A nanobody against diphthamide biosynthesis protein 3

The surface covered by this nanobody comprised two helical stretches and the loop that follows the second of them, on diphthamide biosynthesis protein 3 from Metakinetoplastina. All structures and effects on binding described here came from computational prediction, and none was measured at the bench.

Target sequence: MYEYEEVELDELTYDAENQRLQYPCPCGDLFEMLLDDLLNGKDIAQCPTCSLTVKVLYTSDARLAFLAKHNIAGTPIEAATEVIAA

Starting nanobody: QVQLVESGGGSVQAGGSLRLSCAASGSISDFLLKAWFRQAPGKGREGVAVIFLEPYYADAVKGRFTISQDNAKNTLYLQMNSLKPEDTAMYYCAASDSYSLRYELPSEKNYKYWGQGTQVTVSS

Predicted starting complex, target first:
Amino acid sequence: MYEYEEVELDELTYDAENQRLQYPCPCGDLFEMLLDDLLNGKDIAQCPTCSLTVKVLYTSDARLAFLAKHNIAGTPIEAATEVIAA
Amino acid sequence: QVQLVESGGGSVQAGGSLRLSCAASGSISDFLLKAWFRQAPGKGREGVAVIFLEPYYADAVKGRFTISQDNAKNTLYLQMNSLKPEDTAMYYCAASDSYSLRYELPSEKNYKYWGQGTQVTVSS
């Protein structure tokens, strides 16, 4: 895997349908990183066609701003019943 | 190294109010997830309120409990109003700098850092 470029997180676009971040690859495809990977602190997007990668640069504040910008919602709290068992 | 310390627990009669505080040793604004959990005697620990960009609440406490944070004081709060005997539990502060989408927001598996708990007892 070759690092092609280091990019700031706000340069990536968000594909809400597939929950992926994307950035143009010189091969004509897109570098991709899963939203779940971003939320778990990963910083590598990979091209599915070639061996190139990009390193995604972000601070905690930049990550929160990206999530807010794209209206990312967490998995909702289900009706967690207060269970009082005796 | 992150430390979370709860305070504000105690005994109160039904219908009363308490405010729990959770002091963090680091910057609380850097956590992606901040939450309050509770564990009643003989029960599993359950998520009560979570902040992820905005607050989320368990159905049992909606309209009665409010989670909030004060970034200047590095403190997370849980305002508990209209308390019921069913709210009796040990209350825990929890936080994480990561979040896995395969688990629900109140899942313990999403939280790296935990306080030691503060007891809330609501008598009828």

Residues are numbered sequentially along each chain, without an antibody numbering scheme. Initially, the binder's CDR1 lay against target Leu39 and Ser60, and CDR2 against Leu67 and the loop. CDR3 reached from the helix bearing Leu35 to Asn40 across to loop residues Gly74 to Ile77. Each mutant was made from, and compared with, the best design so far, called the working design. All swaps were in the binder.

The first mutant, L105I in CDR3, showed a large decrease in predicted affinity. Leu105 had rested on target Gly74 and Thr75 and shared a backbone hydrogen bond with Thr75, whereas the mutant could not be docked reliably. Isoleucine branches right beside the backbone, which may have hindered this close approach between the chains.

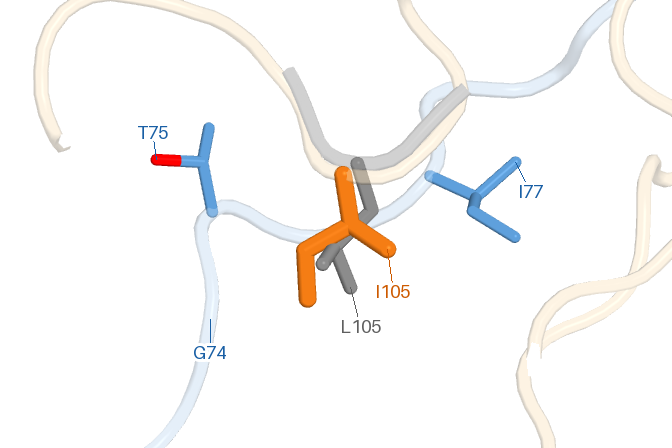
L105I overlaid on the earlier pose near target Gly74, Thr75 and Ile77, with the old side chain gray, the new one orange and target residues blue. The close-ups each come from a single predicted structure, whose polar contacts are dashed; the text counts only contacts that most of the models share.

With E54Q, Y103Q and E104A together, predicted affinity increased, and this mutant became the working design. Position 54 in CDR2 had no lasting contact in either form, and CDR3 position 103 only grazed target Thr75. Glu104 had lain against Thr75, close to the similarly negative target Glu78, while alanine just brushed Thr75 and Pro76. Relief of repulsion may have outweighed the loss of binder Asp59's contact with Ala79, although no swap was tested alone.

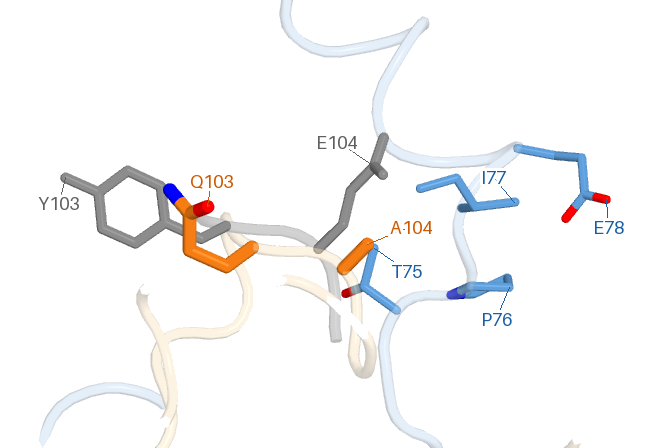
E104A and Y103Q beside target Thr75, Pro76, Ile77 and Glu78.

Pairing F52L with A104G decreased predicted affinity sharply. Phe52 in CDR2 had spread its ring over target Leu39, Ile72, Ala73 and Gly74, while Ala104 hardly met the target. No dependable pose emerged. Leucine may have covered that nonpolar patch poorly, or glycine may have loosened CDR3.

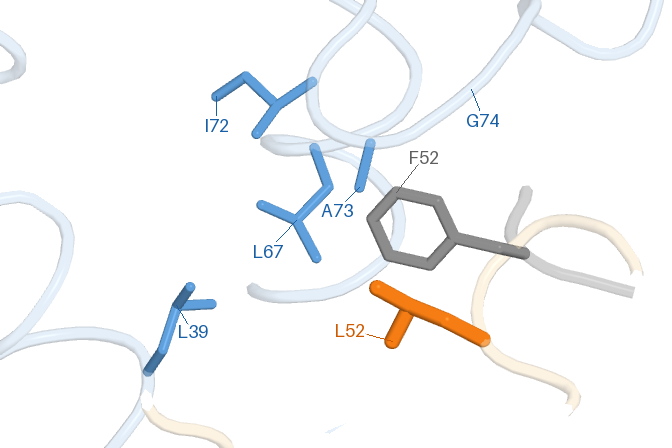
F52L among target Leu39, Leu67, Ile72, Ala73 and Gly74.

L105V also brought a steep decrease in predicted affinity. Leucine's contact with target Gly74 and backbone bond to Thr75 gave way to an uncertain placement of the binder. Valine shares isoleucine's early branch, suggesting that shape mattered here beyond hydrophobicity.

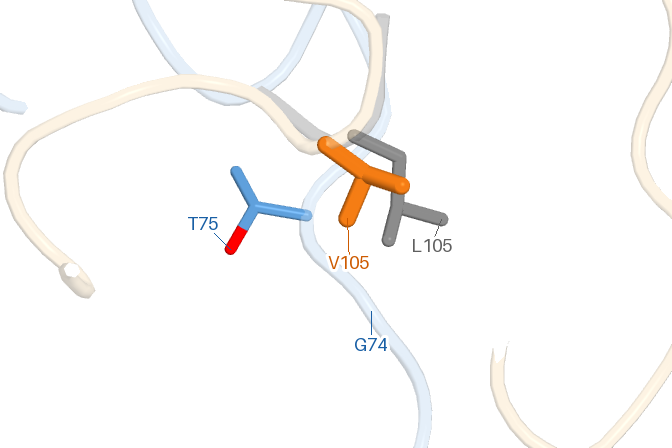
L105V overlaid on the earlier pose beside target Gly74 and Thr75.

Predicted affinity increased with Y56T and L101R, and both were carried forward. In CDR3, Arg101 preserved leucine's contacts with target Leu35 and Leu39 and its backbone bond to Thr75. It also replaced a backbone bond to Asp36 with a salt bridge and hydrogen-bonded to Gln19. Arginine's long aliphatic stem and charged tip suit such a mixed surface and plausibly drove the gain, though the swaps were not separated. Thr56 in CDR2 gave up tyrosine's hydrogen bond to the Gly74 backbone, and binder Tyr99 lost its bond to Asn40.

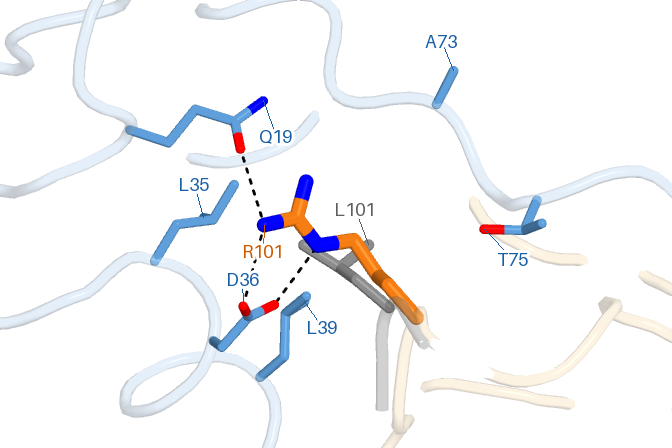
L101R near target Gln19, Leu35, Asp36, Leu39 and Thr75.

In this new background, L105I again decreased predicted affinity greatly. The pose shifted, with isoleucine lying against target Pro76 in place of leucine's contact with Gly74 and backbone bond to Thr75. Binder Arg101 lost its own bond to Thr75 as well, consistent with early branching disturbing the fit along the loop.

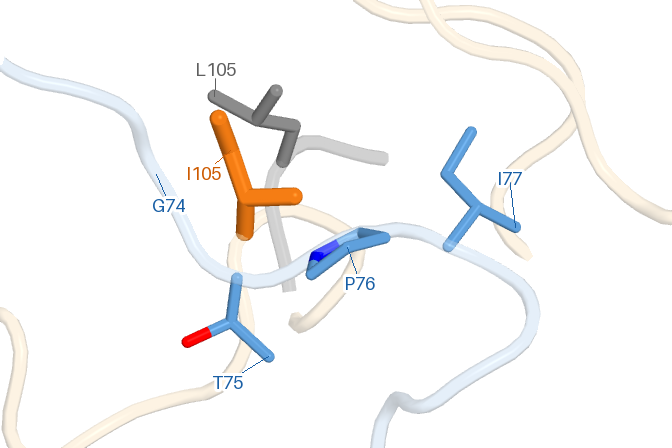
L105I beside target Gly74, Thr75, Pro76 and Ile77.

S29G in CDR1 left predicted affinity essentially unchanged and was not kept. Serine had skimmed target Ser60, Asp61 and Leu64, and glycine still skimmed the latter two, so the hydroxyl apparently contributed little.

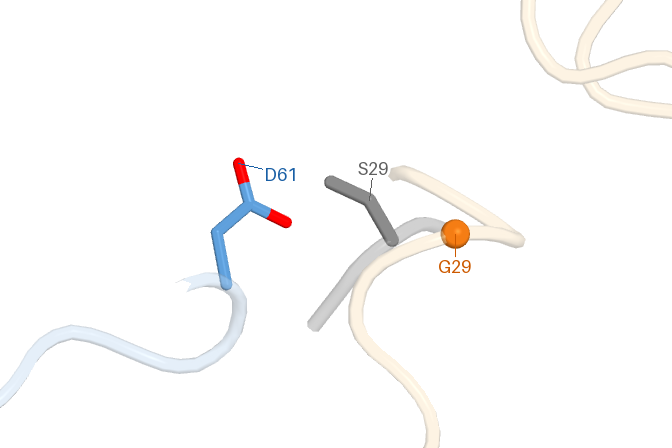
S29G near target Asp61.

A mutant combining S29R, L32H and R101G suffered a large decrease in predicted affinity. No credible complex was obtained. Ser29 had been peripheral, but Leu32 in CDR1 had sat against target Leu39 and Arg63, where histidine would be more polar. Glycine at 101 also removed the side chain that reached Gln19 and Asp36. Any of the three could have contributed.

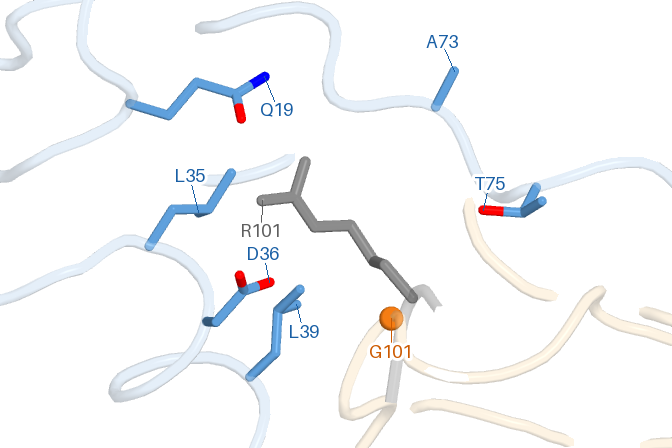
R101G overlaid on the earlier pose near target Gln19, Leu35, Asp36 and Leu39.

Predicted affinity held steady with R102S, and the working design was retained. Neither arginine nor serine at this CDR3 position engaged the target consistently, which probably explains the tolerance.

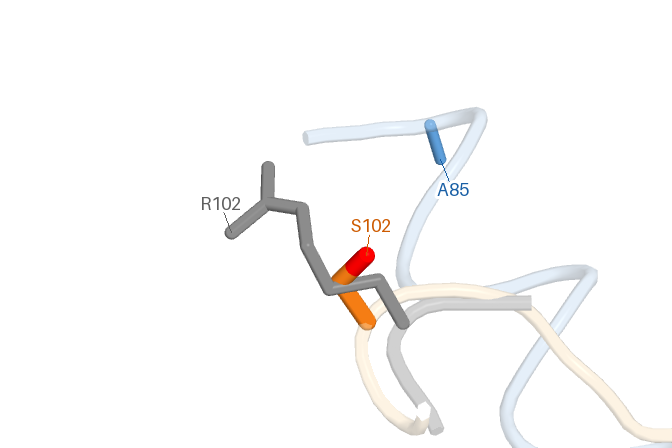
R102S with target Ala85.

L32V and S98F together produced a marked decrease in predicted affinity, leaving the binder without a well-defined position. Valine may have been too short to reproduce Leu32's contacts with target Leu39 and Arg63. Alternatively, phenylalanine may have crowded the spot where the small Ser98 of CDR3 had met Asn40.

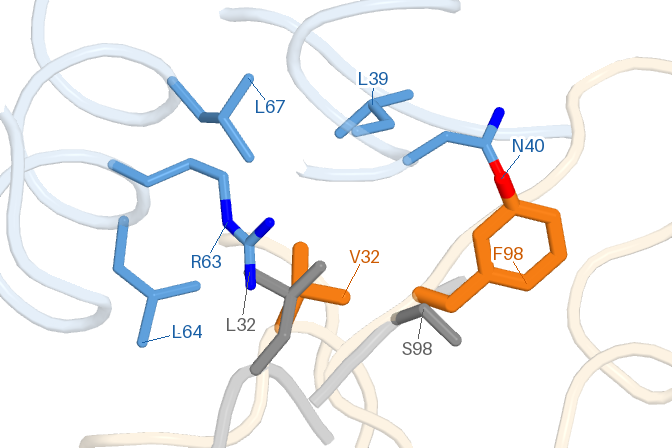
L32V and S98F near target Leu39, Asn40, Arg63, Leu64 and Leu67.

For F52L, Y99F and L105I combined, predicted affinity decreased substantially. The pose could not be resolved. Tyr99 in CDR3 had paired its backbone with target Leu39, touched Gly74 and hydrogen-bonded to the Thr75 backbone, presumably through the hydroxyl that phenylalanine lacks. The Phe52 ring was also gone, but L105I had been damaging by itself, so the cost of the other swaps remained unknown.

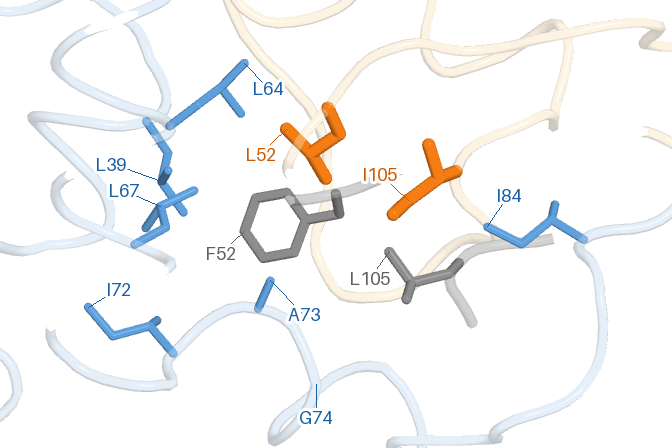
F52L and L105I near target Leu39, Leu67, Ile72, Ala73 and Gly74.

The combination of S98Y, R101A and A104G decreased predicted affinity severely. It placed a bulky ring at the position facing target Asn40, removed the salt bridge to Asp36 and deleted the methyl group by then touching Ile77. With no trustworthy pose, these possible causes could not be distinguished.

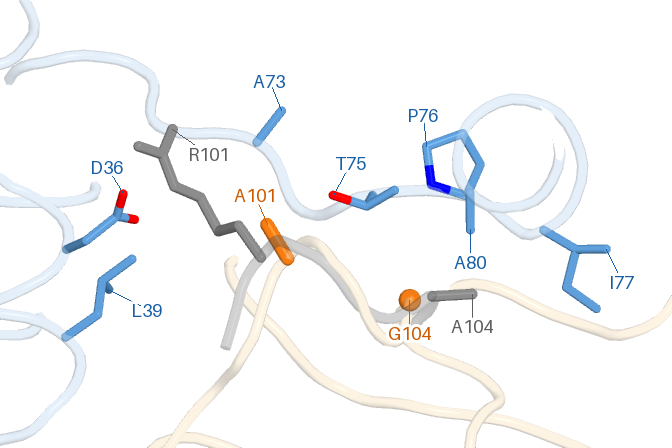
R101A and A104G overlaid on the earlier pose near target Asp36, Leu39, Thr75 and Ile77.

R101L with A104G likewise gave a large decrease in predicted affinity, and the binding mode became uncertain. Leucine could not supply arginine's polar bonds to target Gln19 and Asp36. Yet earlier designs had docked with Leu101, so the glycine, which lacked alanine's contact with Ile77 and added flexibility, may have shared responsibility.

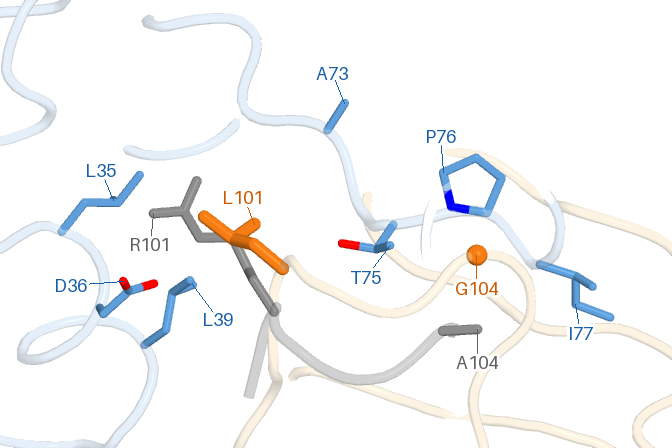
R101L and A104G overlaid on the earlier pose near target Leu35, Asp36, Leu39 and Ile77.

P106G in CDR3 increased predicted affinity and entered the working design. Proline had leaned on target Ile77, whereas glycine formed a backbone-to-backbone hydrogen bond with it. Proline has no amide hydrogen and restricts the chain, so replacing it probably allowed this pairing. Binder Ala58 gained a contact with target Glu78, and Asp59 a backbone bond to it, despite bringing like charges together. Leu32 lost touch with Arg63.

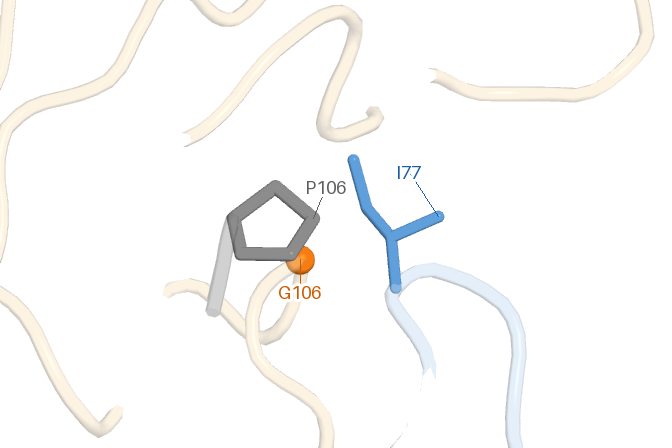
P106G beside target Ile77.

After F52G, predicted affinity decreased drastically. Nothing remained of the side chain that had covered target Leu39, Ile72, Ala73 and Gly74, and no convincing pose was found. This lone swap supported the view that Phe52 anchored the nonpolar part of the interface.

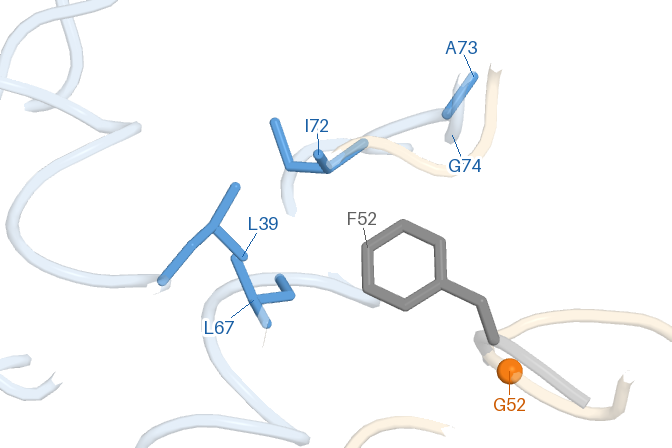
F52G overlaid on the earlier pose among target Leu39, Leu67, Ile72, Ala73 and Gly74.

Q103Y, restoring the original residue, increased predicted affinity and was adopted. Glutamine had only brushed target Thr75, Glu82 and Ile84, while Tyr103 made a backbone hydrogen bond to Thr75. Binder Tyr99 gained contact with Leu39 and a further bond to Thr75, and Leu53 reached Ala68. Arg101's backbone bond and Leu105's backbone pairing with Thr75 were lost. The benefit thus seemed to come from a resettling of the interface more than from any contact by the ring.

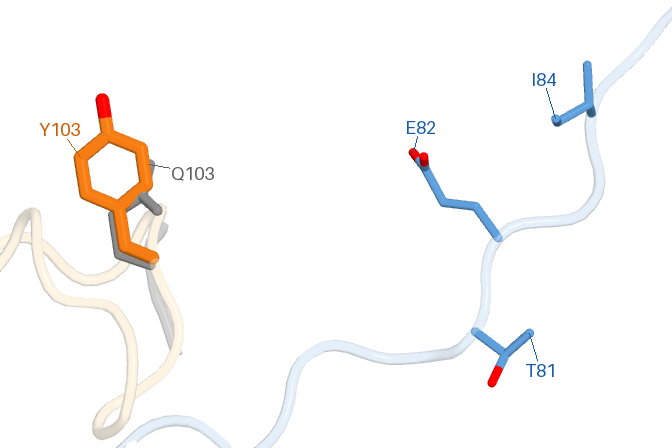
Q103Y near target Thr81, Glu82 and Ile84.

The swap R101W caused a pronounced decrease in predicted affinity. Tryptophan lay against target Gln19, Leu35, Leu39 and Ile72 and made a backbone bond to Asp36, but the salt bridge and the hydrogen bond to Gln19 disappeared. Broader packing apparently could not compensate for those polar interactions.

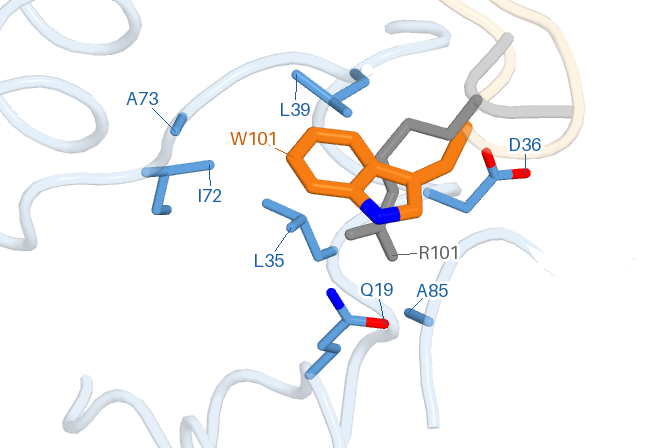
R101W among target Gln19, Leu35, Asp36, Leu39 and Ile72.

With R101L, A104G and G106I, predicted affinity decreased by a wide margin. Leu101 still touched target Leu35, Asp36 and Leu39, but lacked the salt bridge and the bond to Gln19. Gly104 lost alanine's contact with Glu78, and Ile106 lost the backbone pairing with Ile77. Binder Tyr99 regained its bond to Asn40, but Leu53 parted from Ala68, and Ala58 and Asp59 lost their packing and hydrogen bond to Glu78. The combined swaps appeared to weaken the hold on both helices and loop.

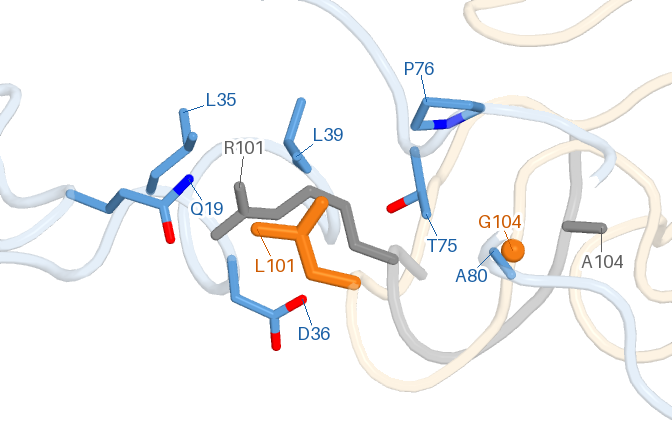
R101L and A104G near target Gln19, Leu35, Asp36, Leu39, Thr75 and Pro76.

The best design overall was therefore the one reached with Q103Y. It differed from the start by E54Q, Y56T, L101R, E104A and P106G, and had a confidently modelled interface and much higher predicted affinity.

Final nanobody: QVQLVESGGGSVQAGGSLRLSCAASGSISDFLLKAWFRQAPGKGREGVAVIFLQPTYADAVKGRFTISQDNAKNTLYLQMNSLKPEDTAMYYCAASDSYSRRYALGSEKNYKYWGQGTQVTVSS

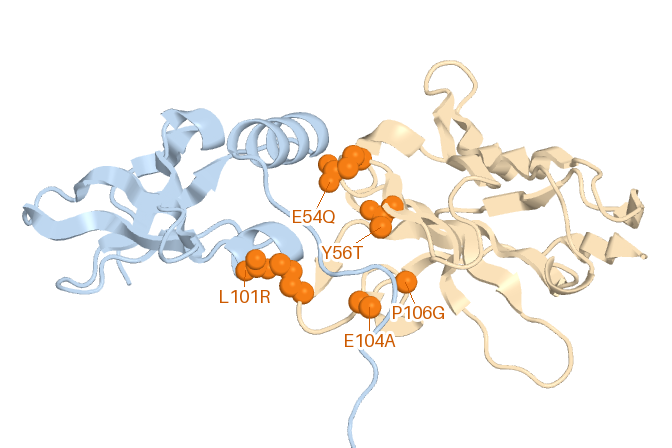
The final complex, with the target pale blue, the binder pale orange and side chains that differ from the start as orange spheres.

For this target, the predictions favored a binder that combined nonpolar cover, a well-placed positive charge and backbone bonding along the loop. Phe52 supplied a broad ring over target Leu39, Ile72 and Gly74, flanked by Leu32 on Leu39 and Leu53 on Leu67 and Ala68. Arginine was preferred at 101, where it could rest on Leu35 and Leu39 while bonding to Asp36 and Gln19. Tyr99 linked Leu39 to Thr75, and Tyr103, Leu105 and Gly106 provided backbone bonds from Thr75 to Ile77. Binder positions 29 and 102 tolerated smaller residues.

The clearest changes to avoid were isoleucine or valine at 105, removal of the side chain at 52 and tryptophan at 101. Evidence from combined swaps, and so less certain, favored keeping Leu32, a small residue at 98, and alanine at 104 in preference to either glycine or a negative charge beside target Glu78.